Designing a minibinder against NEURL4

The target is human Neuralized-like protein 4 (NEURL4).

Target sequence: TLEFLENHGKNILLSNGNRTATRVASYNQGIVVINQPLVPQLLVQVRIDFLNRQWTSSLVLGVITCAPERLNFPASACALKRAAWLLRGRGVFHNGLKICEKFGPNLDTCPEGTILGLRLDSSGGLHLHVNGVDQGVAVPDVPQPCHALVDLYGQCEQVTIVNP

Starting binder sequence: SKYRVTIEVEGDPEALKRVALMIRWIAEKLGLKVEIEVKDGKLRITIEGLSEELAKELAEYLKFLAEDWGLKVEVKIEES

Folding the sequences together gives this model.
Amino acid sequence: TLEFLENHGKNILLSNGNRTATRVASYNQGIVVINQPLVPQLLVQVRIDFLNRQWTSSLVLGVITCAPERLNFPASACALKRAAWLLRGRGVFHNGLKICEKFGPNLDTCPEGTILGLRLDSSGGLHLHVNGVDQGVAVPDVPQPCHALVDLYGQCEQVTIVNP
Amino acid sequence: SKYRVTIEVEGDPEALKRVALMIRWIAEKLGLKVEIEVKDGKLRITIEGLSEELAKELAEYLKFLAEDWGLKVEVKIEES
């Protein structure tokens, strides 16, 4: 089954059989990674459970292409300088460089209950889904194996894996 | 002054093809002109017309990009 890895940001508490991640302190140190690599036809889905609108920025969603079990995570996902393709706000980032200004919806404005999904297509393209709707190809080719990553940053205090 | 970044990449042929396409896509998104050629069994990628600061940033970025695909990479920055 899909679960968040035990190796995660320092402010994360895992619950619900490691399918729910909660940031229990501060605004950062909230990186979590899905335990199984993305494969064609696997749509990894997380629901935004709790937001704190005190903060202006919200979660970051993406993939890492290095082995996640022993990785030392920075305070935020956007500080990753290698092996990371990230969706933040409306932009696409790779290894700290903003590649696209506007790709999909603004993640900073997604309400509680939003279900966000990531999958690879047959060409290695990374797709974002929002509430079941494919937003298209964010990144045309991502090296495999890769793992889905969520950074419970700022507003985002809890997410749950909702795959069947 | 304008600068040029040259990347020579070697390794698995399929990875080389995919990295070349990704670098072309990234360059397009950033509004950069890229030239790609095969020389001595290696992939050589050249990006021109860069400020010194951008050239340094891109050199490091492209090195890590290629390494993320399991490729051996050498990077050179030249004033052009």

All structures and effects on binding described here are computed predictions, and none has been measured.

The first trial changes the binder's second helix, and with Phe64Leu and Asp68Asn the binder is predicted to grip the target far worse. In the starting design, Phe64 lies against target Arg82, while Asp68 forms a salt bridge with that arginine and touches target Ala83. The variant cannot be placed reliably on the target, so its contacts are unknown. Losing a ring and a negative charge beside the same arginine is a plausible cause. The start remains the working design.

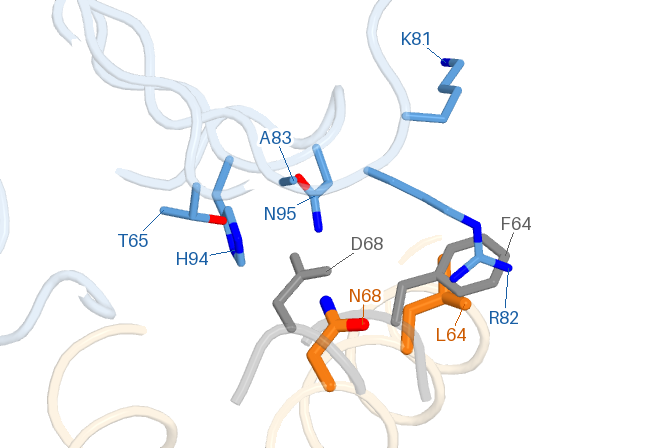
Asp68Asn and Phe64Leu near target Arg82, Ala83 and Asn95, with old side chains gray, new ones orange and target residues blue. In every panel, a dashed line is a polar contact in that particular model; a bond that most other predictions lack is treated as absent in the text.

The short version for Phe64Leu with Ser80Thr: much worse predicted binding. Leu64 still meets target Arg82, and binder position 80 has no lasting contact either way. On the first helix, Trp25 loses target Trp85 while Leu30 picks up target Ile99. Leucine may support the arginine less well than a flat ring does in this setting, though the two changes are not separated. Neither is kept.

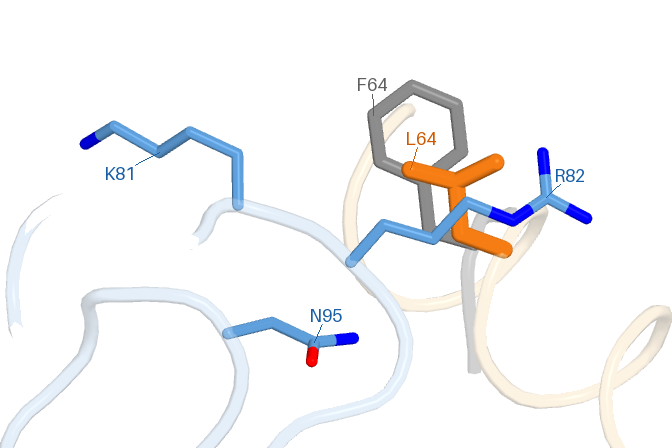
Phe64Leu beside target Lys81, Arg82 and Asn95.

In this model, Arg18Tyr, Leu21Arg, Met22Leu, Phe64Leu and Asp68Glu together appear to leave the binder slightly better at binding the target. The salt bridge to target Asp141 passes from Arg18 to Arg21, where leucine had no stable contact. Tyr18 hydrogen bonds to the backbone of target Asp141 and rests against it and Pro143. Leu22 keeps the methionine's contact with target Trp85 but not those with Pro140 and Asp141.

On the second helix, Leu64 no longer holds target Arg82. Glu68 trades the aspartate's salt bridge for packing against target Arg82 and Ala83, with hydrogen bonds to the Ala83 backbone and Asn95. Elsewhere, Ile26 and Leu30 gain target Ile99 and Glu57 gains target Leu97, while Trp25, Lys29 and Leu65 lose their hold on target Trp85, Ile99 and His94, respectively. The new hydrogen bonds may offset the losses, but no single change can take the credit. All five enter the working design.

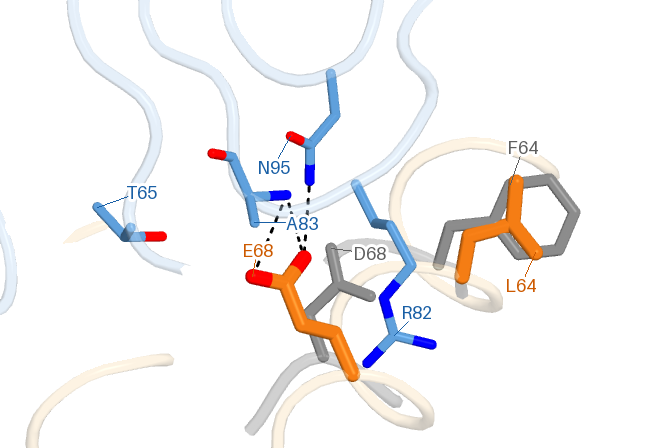
Asp68Glu and Phe64Leu near target Arg82, Ala83 and Asn95, with the old binder laid onto the new pose.

Reverting three positions through Tyr18Arg, Arg21Leu and Glu68Asp is likely a large setback for modelled binding. Arg18 bridges to target Asp141 and touches Pro143 but lacks the tyrosine's backbone hydrogen bond, and Leu21 has no stable partner. Asp68 pairs with target Arg82 and gives up the bonds to Ala83 and Asn95. Both original salt bridges are back, which suggests that they cannot replace the lost hydrogen bonds here. The working design stands.

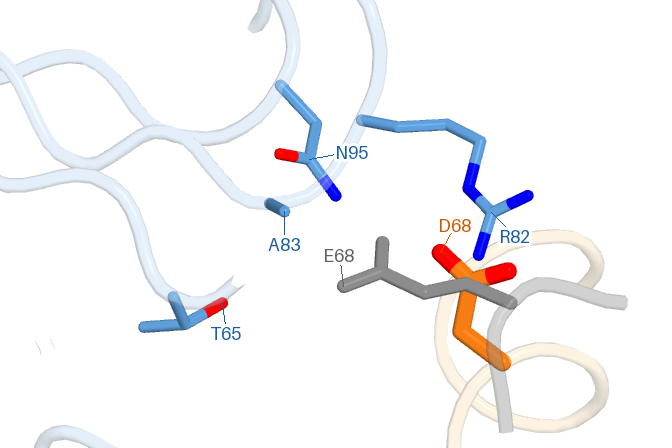
Glu68Asp among target Thr65, Arg82, Ala83 and Asn95.

My guess from the prediction is that Lys29Ile with Glu68Ser greatly weakens binding. Lys29 only grazes target Ile99 in the working design, whereas Glu68 engages target Arg82, Ala83 and Asn95. No dependable bound arrangement emerges for the variant. Serine is probably too short to do the glutamate's job, although Ile29 may share the blame. Both changes are dropped.

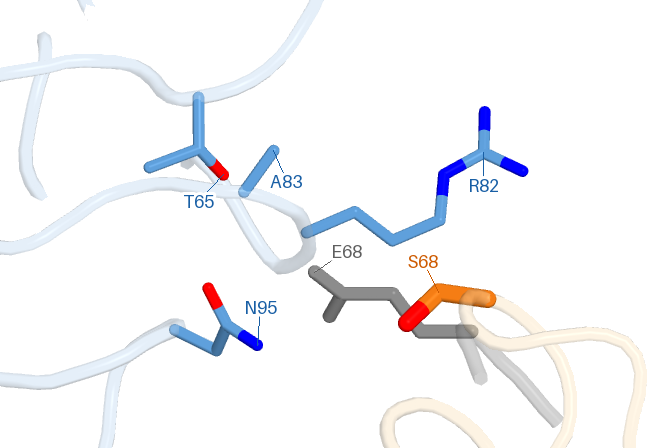
Glu68Ser with target Thr65, Arg82, Ala83 and Asn95.

Should Leu58Met, Glu68Asp and Trp69Tyr be made, recognition of the target is expected to deteriorate. Met58 settles against target Leu97, which leucine hardly reached, but Tyr69 only brushes target Pro143, where the larger tryptophan packed. Asp68 again forms the salt bridge to target Arg82 without the bonds to Ala83 and Asn95, perhaps because it is one carbon shorter than glutamate. The set is not carried forward.

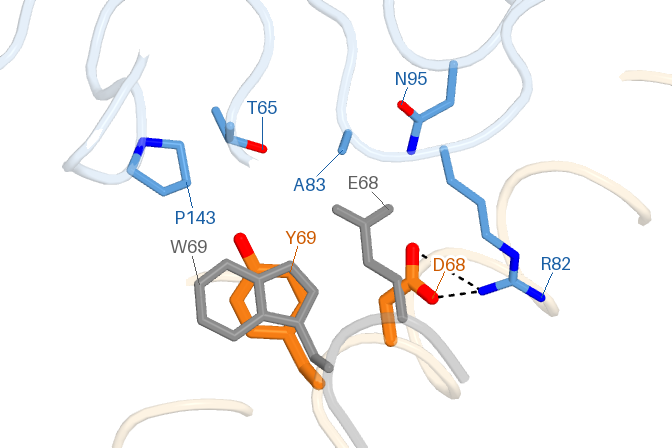
Glu68Asp and Trp69Tyr near target Arg82, Ala83, Asn95 and Pro143.

With Glu14Arg, Leu30Met and Leu58Met, the binder is predicted to grip the target slightly better. Binder position 14 has no regular contact before or after. Met30 keeps the leucine's contact with target Ile99, and Met58 again turns a glancing touch on target Leu97 into packing. Long, flexible methionines may fit these neighbouring hydrophobic strand residues more closely. All three changes join the working design.

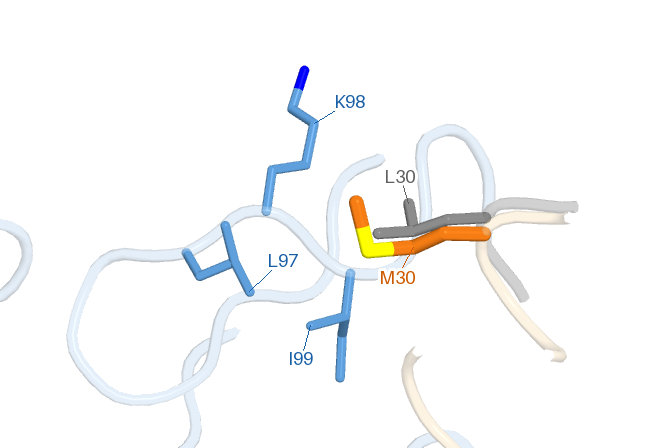
Leu30Met beside target Leu97, Lys98 and Ile99.

The short version for Tyr18Ile: much worse predicted binding. The tyrosine's hydrogen bond to the backbone of target Asp141 and its packing against Pro143 both vanish, and isoleucine scarcely reaches Asp141. Other contacts rearrange, with Tyr61 losing its hydrogen bond to target His94 and Glu68 gaining one. This lone change shows that position 18 matters in the model, probably because a short, branched side chain offers neither the reach nor the polar group for this loop. Tyr18 stays.

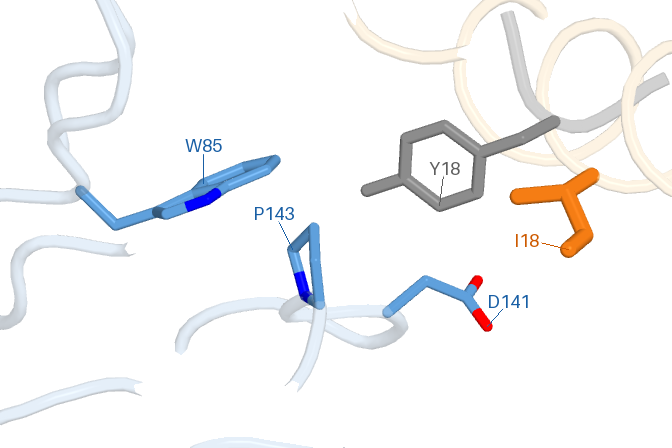
Tyr18Ile near target Trp85, Asp141 and Pro143.

In this model, Gly31Arg, Lys63Glu and Glu79Leu appear to leave the binder no better or worse at binding the target. None of these positions holds a target contact with either side chain. Trp25 gains a contact with target Val139, to no evident benefit, and the working design is unchanged.

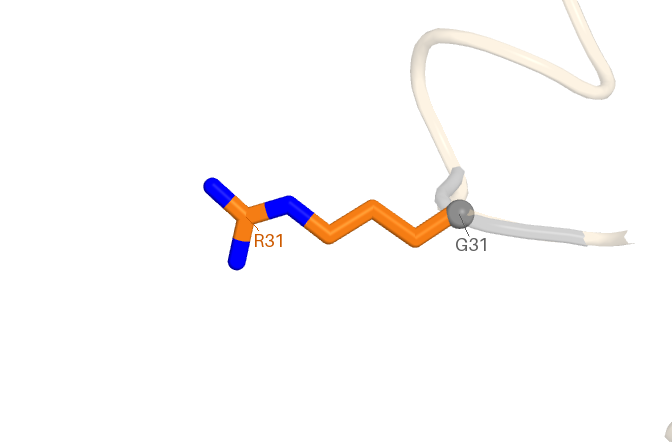
Gly31Arg, with no target residue close enough to draw.

Arg14Glu with Leu54Met is likely a wash for computed binding. Binder position 14 still has no partner, and Met54 skims target Leu97 just as leucine did. Trp25 again picks up target Val139. The result suggests that the charge at position 14 matters little. The working design keeps Arg14 and Leu54.

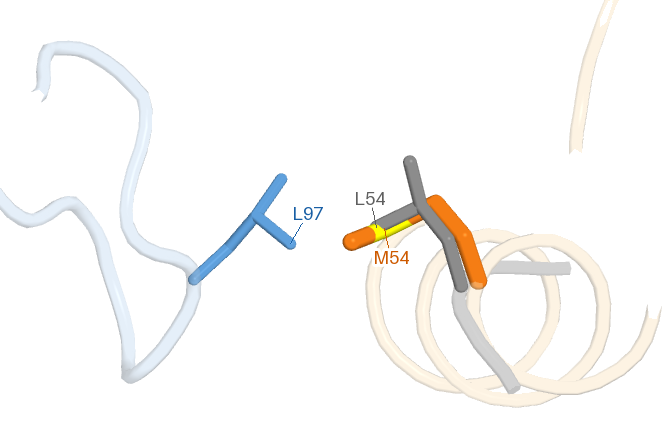
Leu54Met beside target Leu97.

My guess from the model is that Lys63Glu with Glu79Leu leaves binding essentially unchanged. These binder positions, on the second helix and the fourth strand, engage the target neither before nor after. The only gain is once more Trp25 against target Val139, and the pair is set aside.

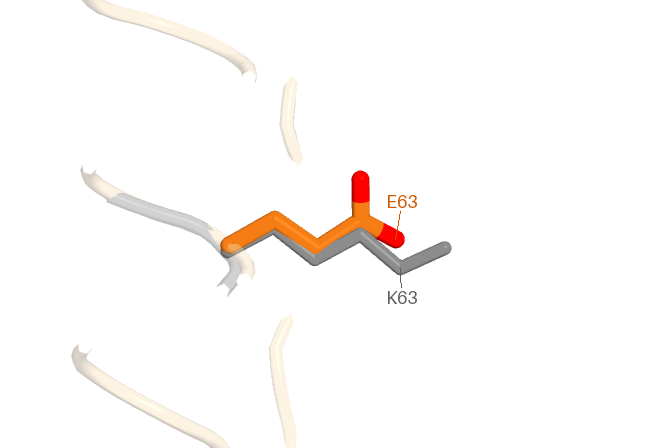
Lys63Glu, with no target residue within drawing distance.

Should Gly31Arg and Lys63Glu be made, recognition of the target is expected to improve slightly. Neither the loop position nor the helix position gains a target partner, so the contacts do not explain the result. The same pair made no difference alongside Glu79Leu, which is reason to read little into it. Both enter the working design.

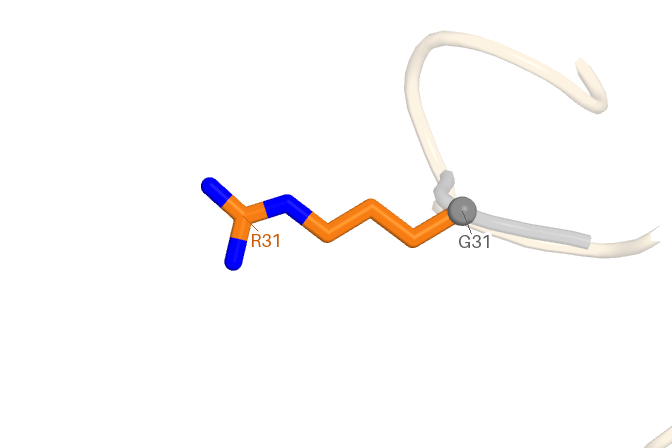
Gly31Arg in close-up, with no target residue near enough to show.

With Ser80Glu, the binder is predicted to grip the target about the same. Its terminal residue makes no lasting contact as serine or glutamate. Elsewhere, Tyr18 firms up against target Asp141, a contact that comes and goes between predictions, while Glu68 slips off target Arg82. Ser80 is retained.

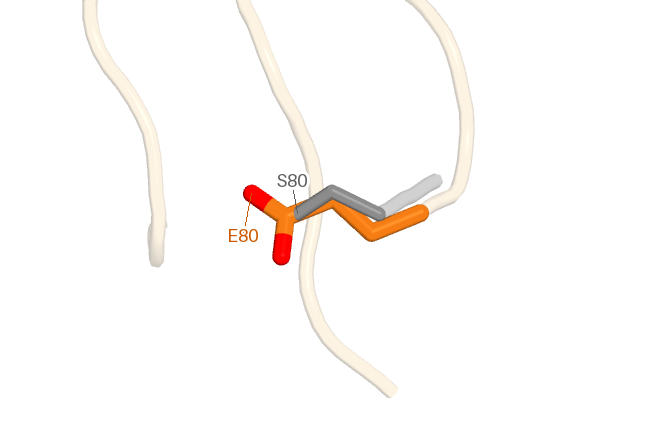
Ser80Glu, with no target residue close enough to draw.

The short version for Ile47Leu: slightly better predicted binding. This residue sits on the binder's third strand and has no stable target contact in either form. Even so, Tyr18 firms up against target Asp141 and Lys29 regains target Ile99. The differently branched side chain may adjust how the first helix sits, though that is only an inference. Leu47 joins the working design.

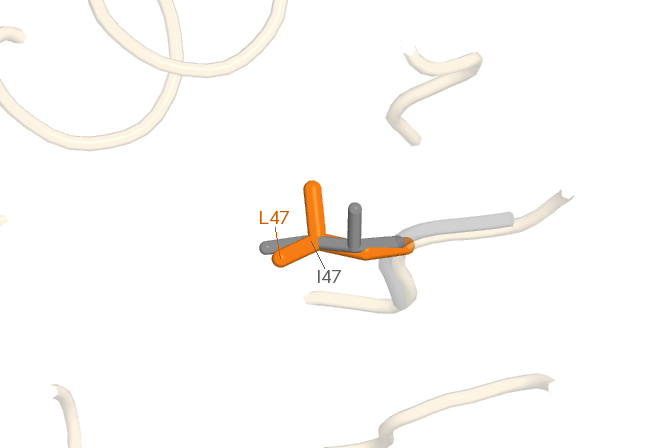
Ile47Leu, with no target residue near enough to show.

In this model, Lys29Asp, Leu54Tyr and Leu65Asn appear to leave the binder far worse at binding the target. Locally there are gains over the two leucines, which made only faint contact. Tyr54 lies on target Leu97 and hydrogen bonds to the backbone of Lys98, and Asn65 hydrogen bonds to target Asn95. However, position 29 moves from target Ile99 to Cys100, and Tyr18 loses its whole hold on target Asp141 and Pro143. The new contacts may come at the price of pulling the binder off that loop. None of the changes is kept.

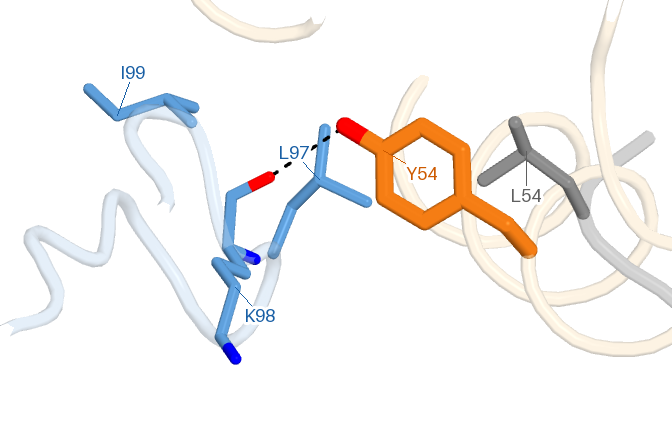
Leu54Tyr beside target Leu97, Lys98 and Ile99.

Trp25Arg is likely a large setback for modelled binding. The tryptophan spans target Trp85, Ile99 and Pro140. Arginine keeps Pro140 and adds a salt bridge to target Asp141, but leaves the other two. Leu22 also loses target Trp85, Lys29 loses target Ile99, and Tyr18 stops packing against target Asp141. Another charge partner for that aspartate apparently cannot replace a broad ring on a hydrophobic surface. Trp25 stays.

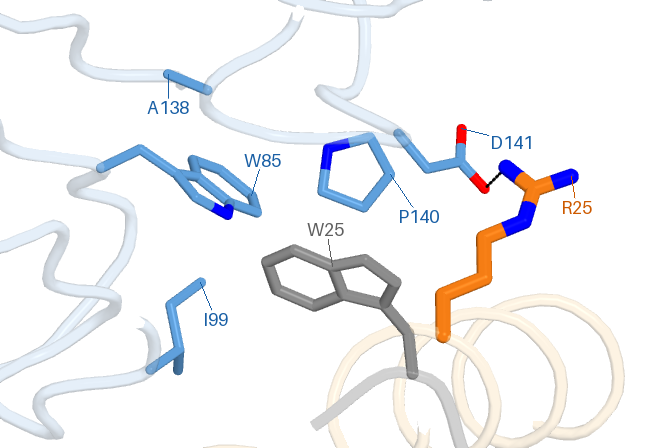
Trp25Arg among target Trp85, Ile99, Pro140 and Asp141.

The best design overall is the working design reached with Ile47Leu, which also carries Glu14Arg, Arg18Tyr, Leu21Arg, Met22Leu, Leu30Met, Gly31Arg, Leu58Met, Lys63Glu, Phe64Leu and Asp68Glu. Although each accepted step is slight, it is predicted to bind far better than the start, and its interface is modelled with confidence.

Final binder sequence: SKYRVTIEVEGDPRALKYVARLIRWIAEKMRLKVEIEVKDGKLRITLEGLSEELAKEMAEYLELLAEEWGLKVEVKIEES

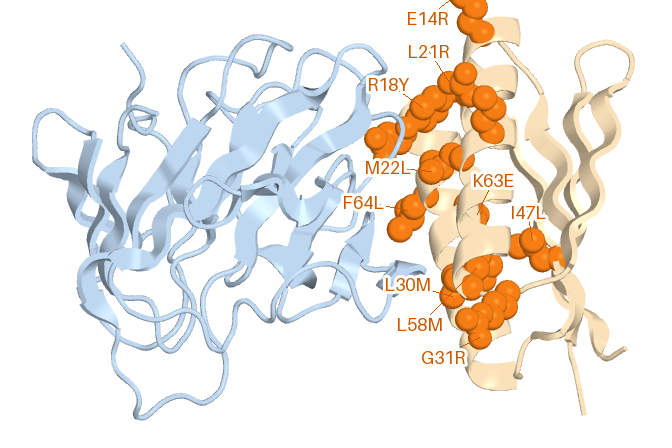
The final complex, with the target pale blue, the binder pale orange and side chains that differ from the start as orange spheres.

The predictions favor a binder that covers the target's hydrophobic strand residues while bonding to the loops around them. The clearest preferences, each tested by a single change, are for tyrosine at binder position 18, against target Asp141 and Pro143, and tryptophan at 25, across target Trp85, Ile99 and Pro140. Grouped changes also support glutamate at 68, reaching target Ala83 and Asn95, and arginine at 21, paired with target Asp141. Nonpolar side chains fill in around these, with Leu22 on target Trp85, Ile26 and Met30 on target Ile99, and Met58 on target Leu97. Tyr61, never varied, bonds to target His94, and Trp69 covers target Pro143.

The predictions disfavor shortening Glu68, replacing Tyr18 with a small branched residue, putting arginine in place of Trp25, and adding contacts elsewhere at the expense of the target's Asp141 loop. Changes confined to positions away from the interface offer slight predicted gains at most.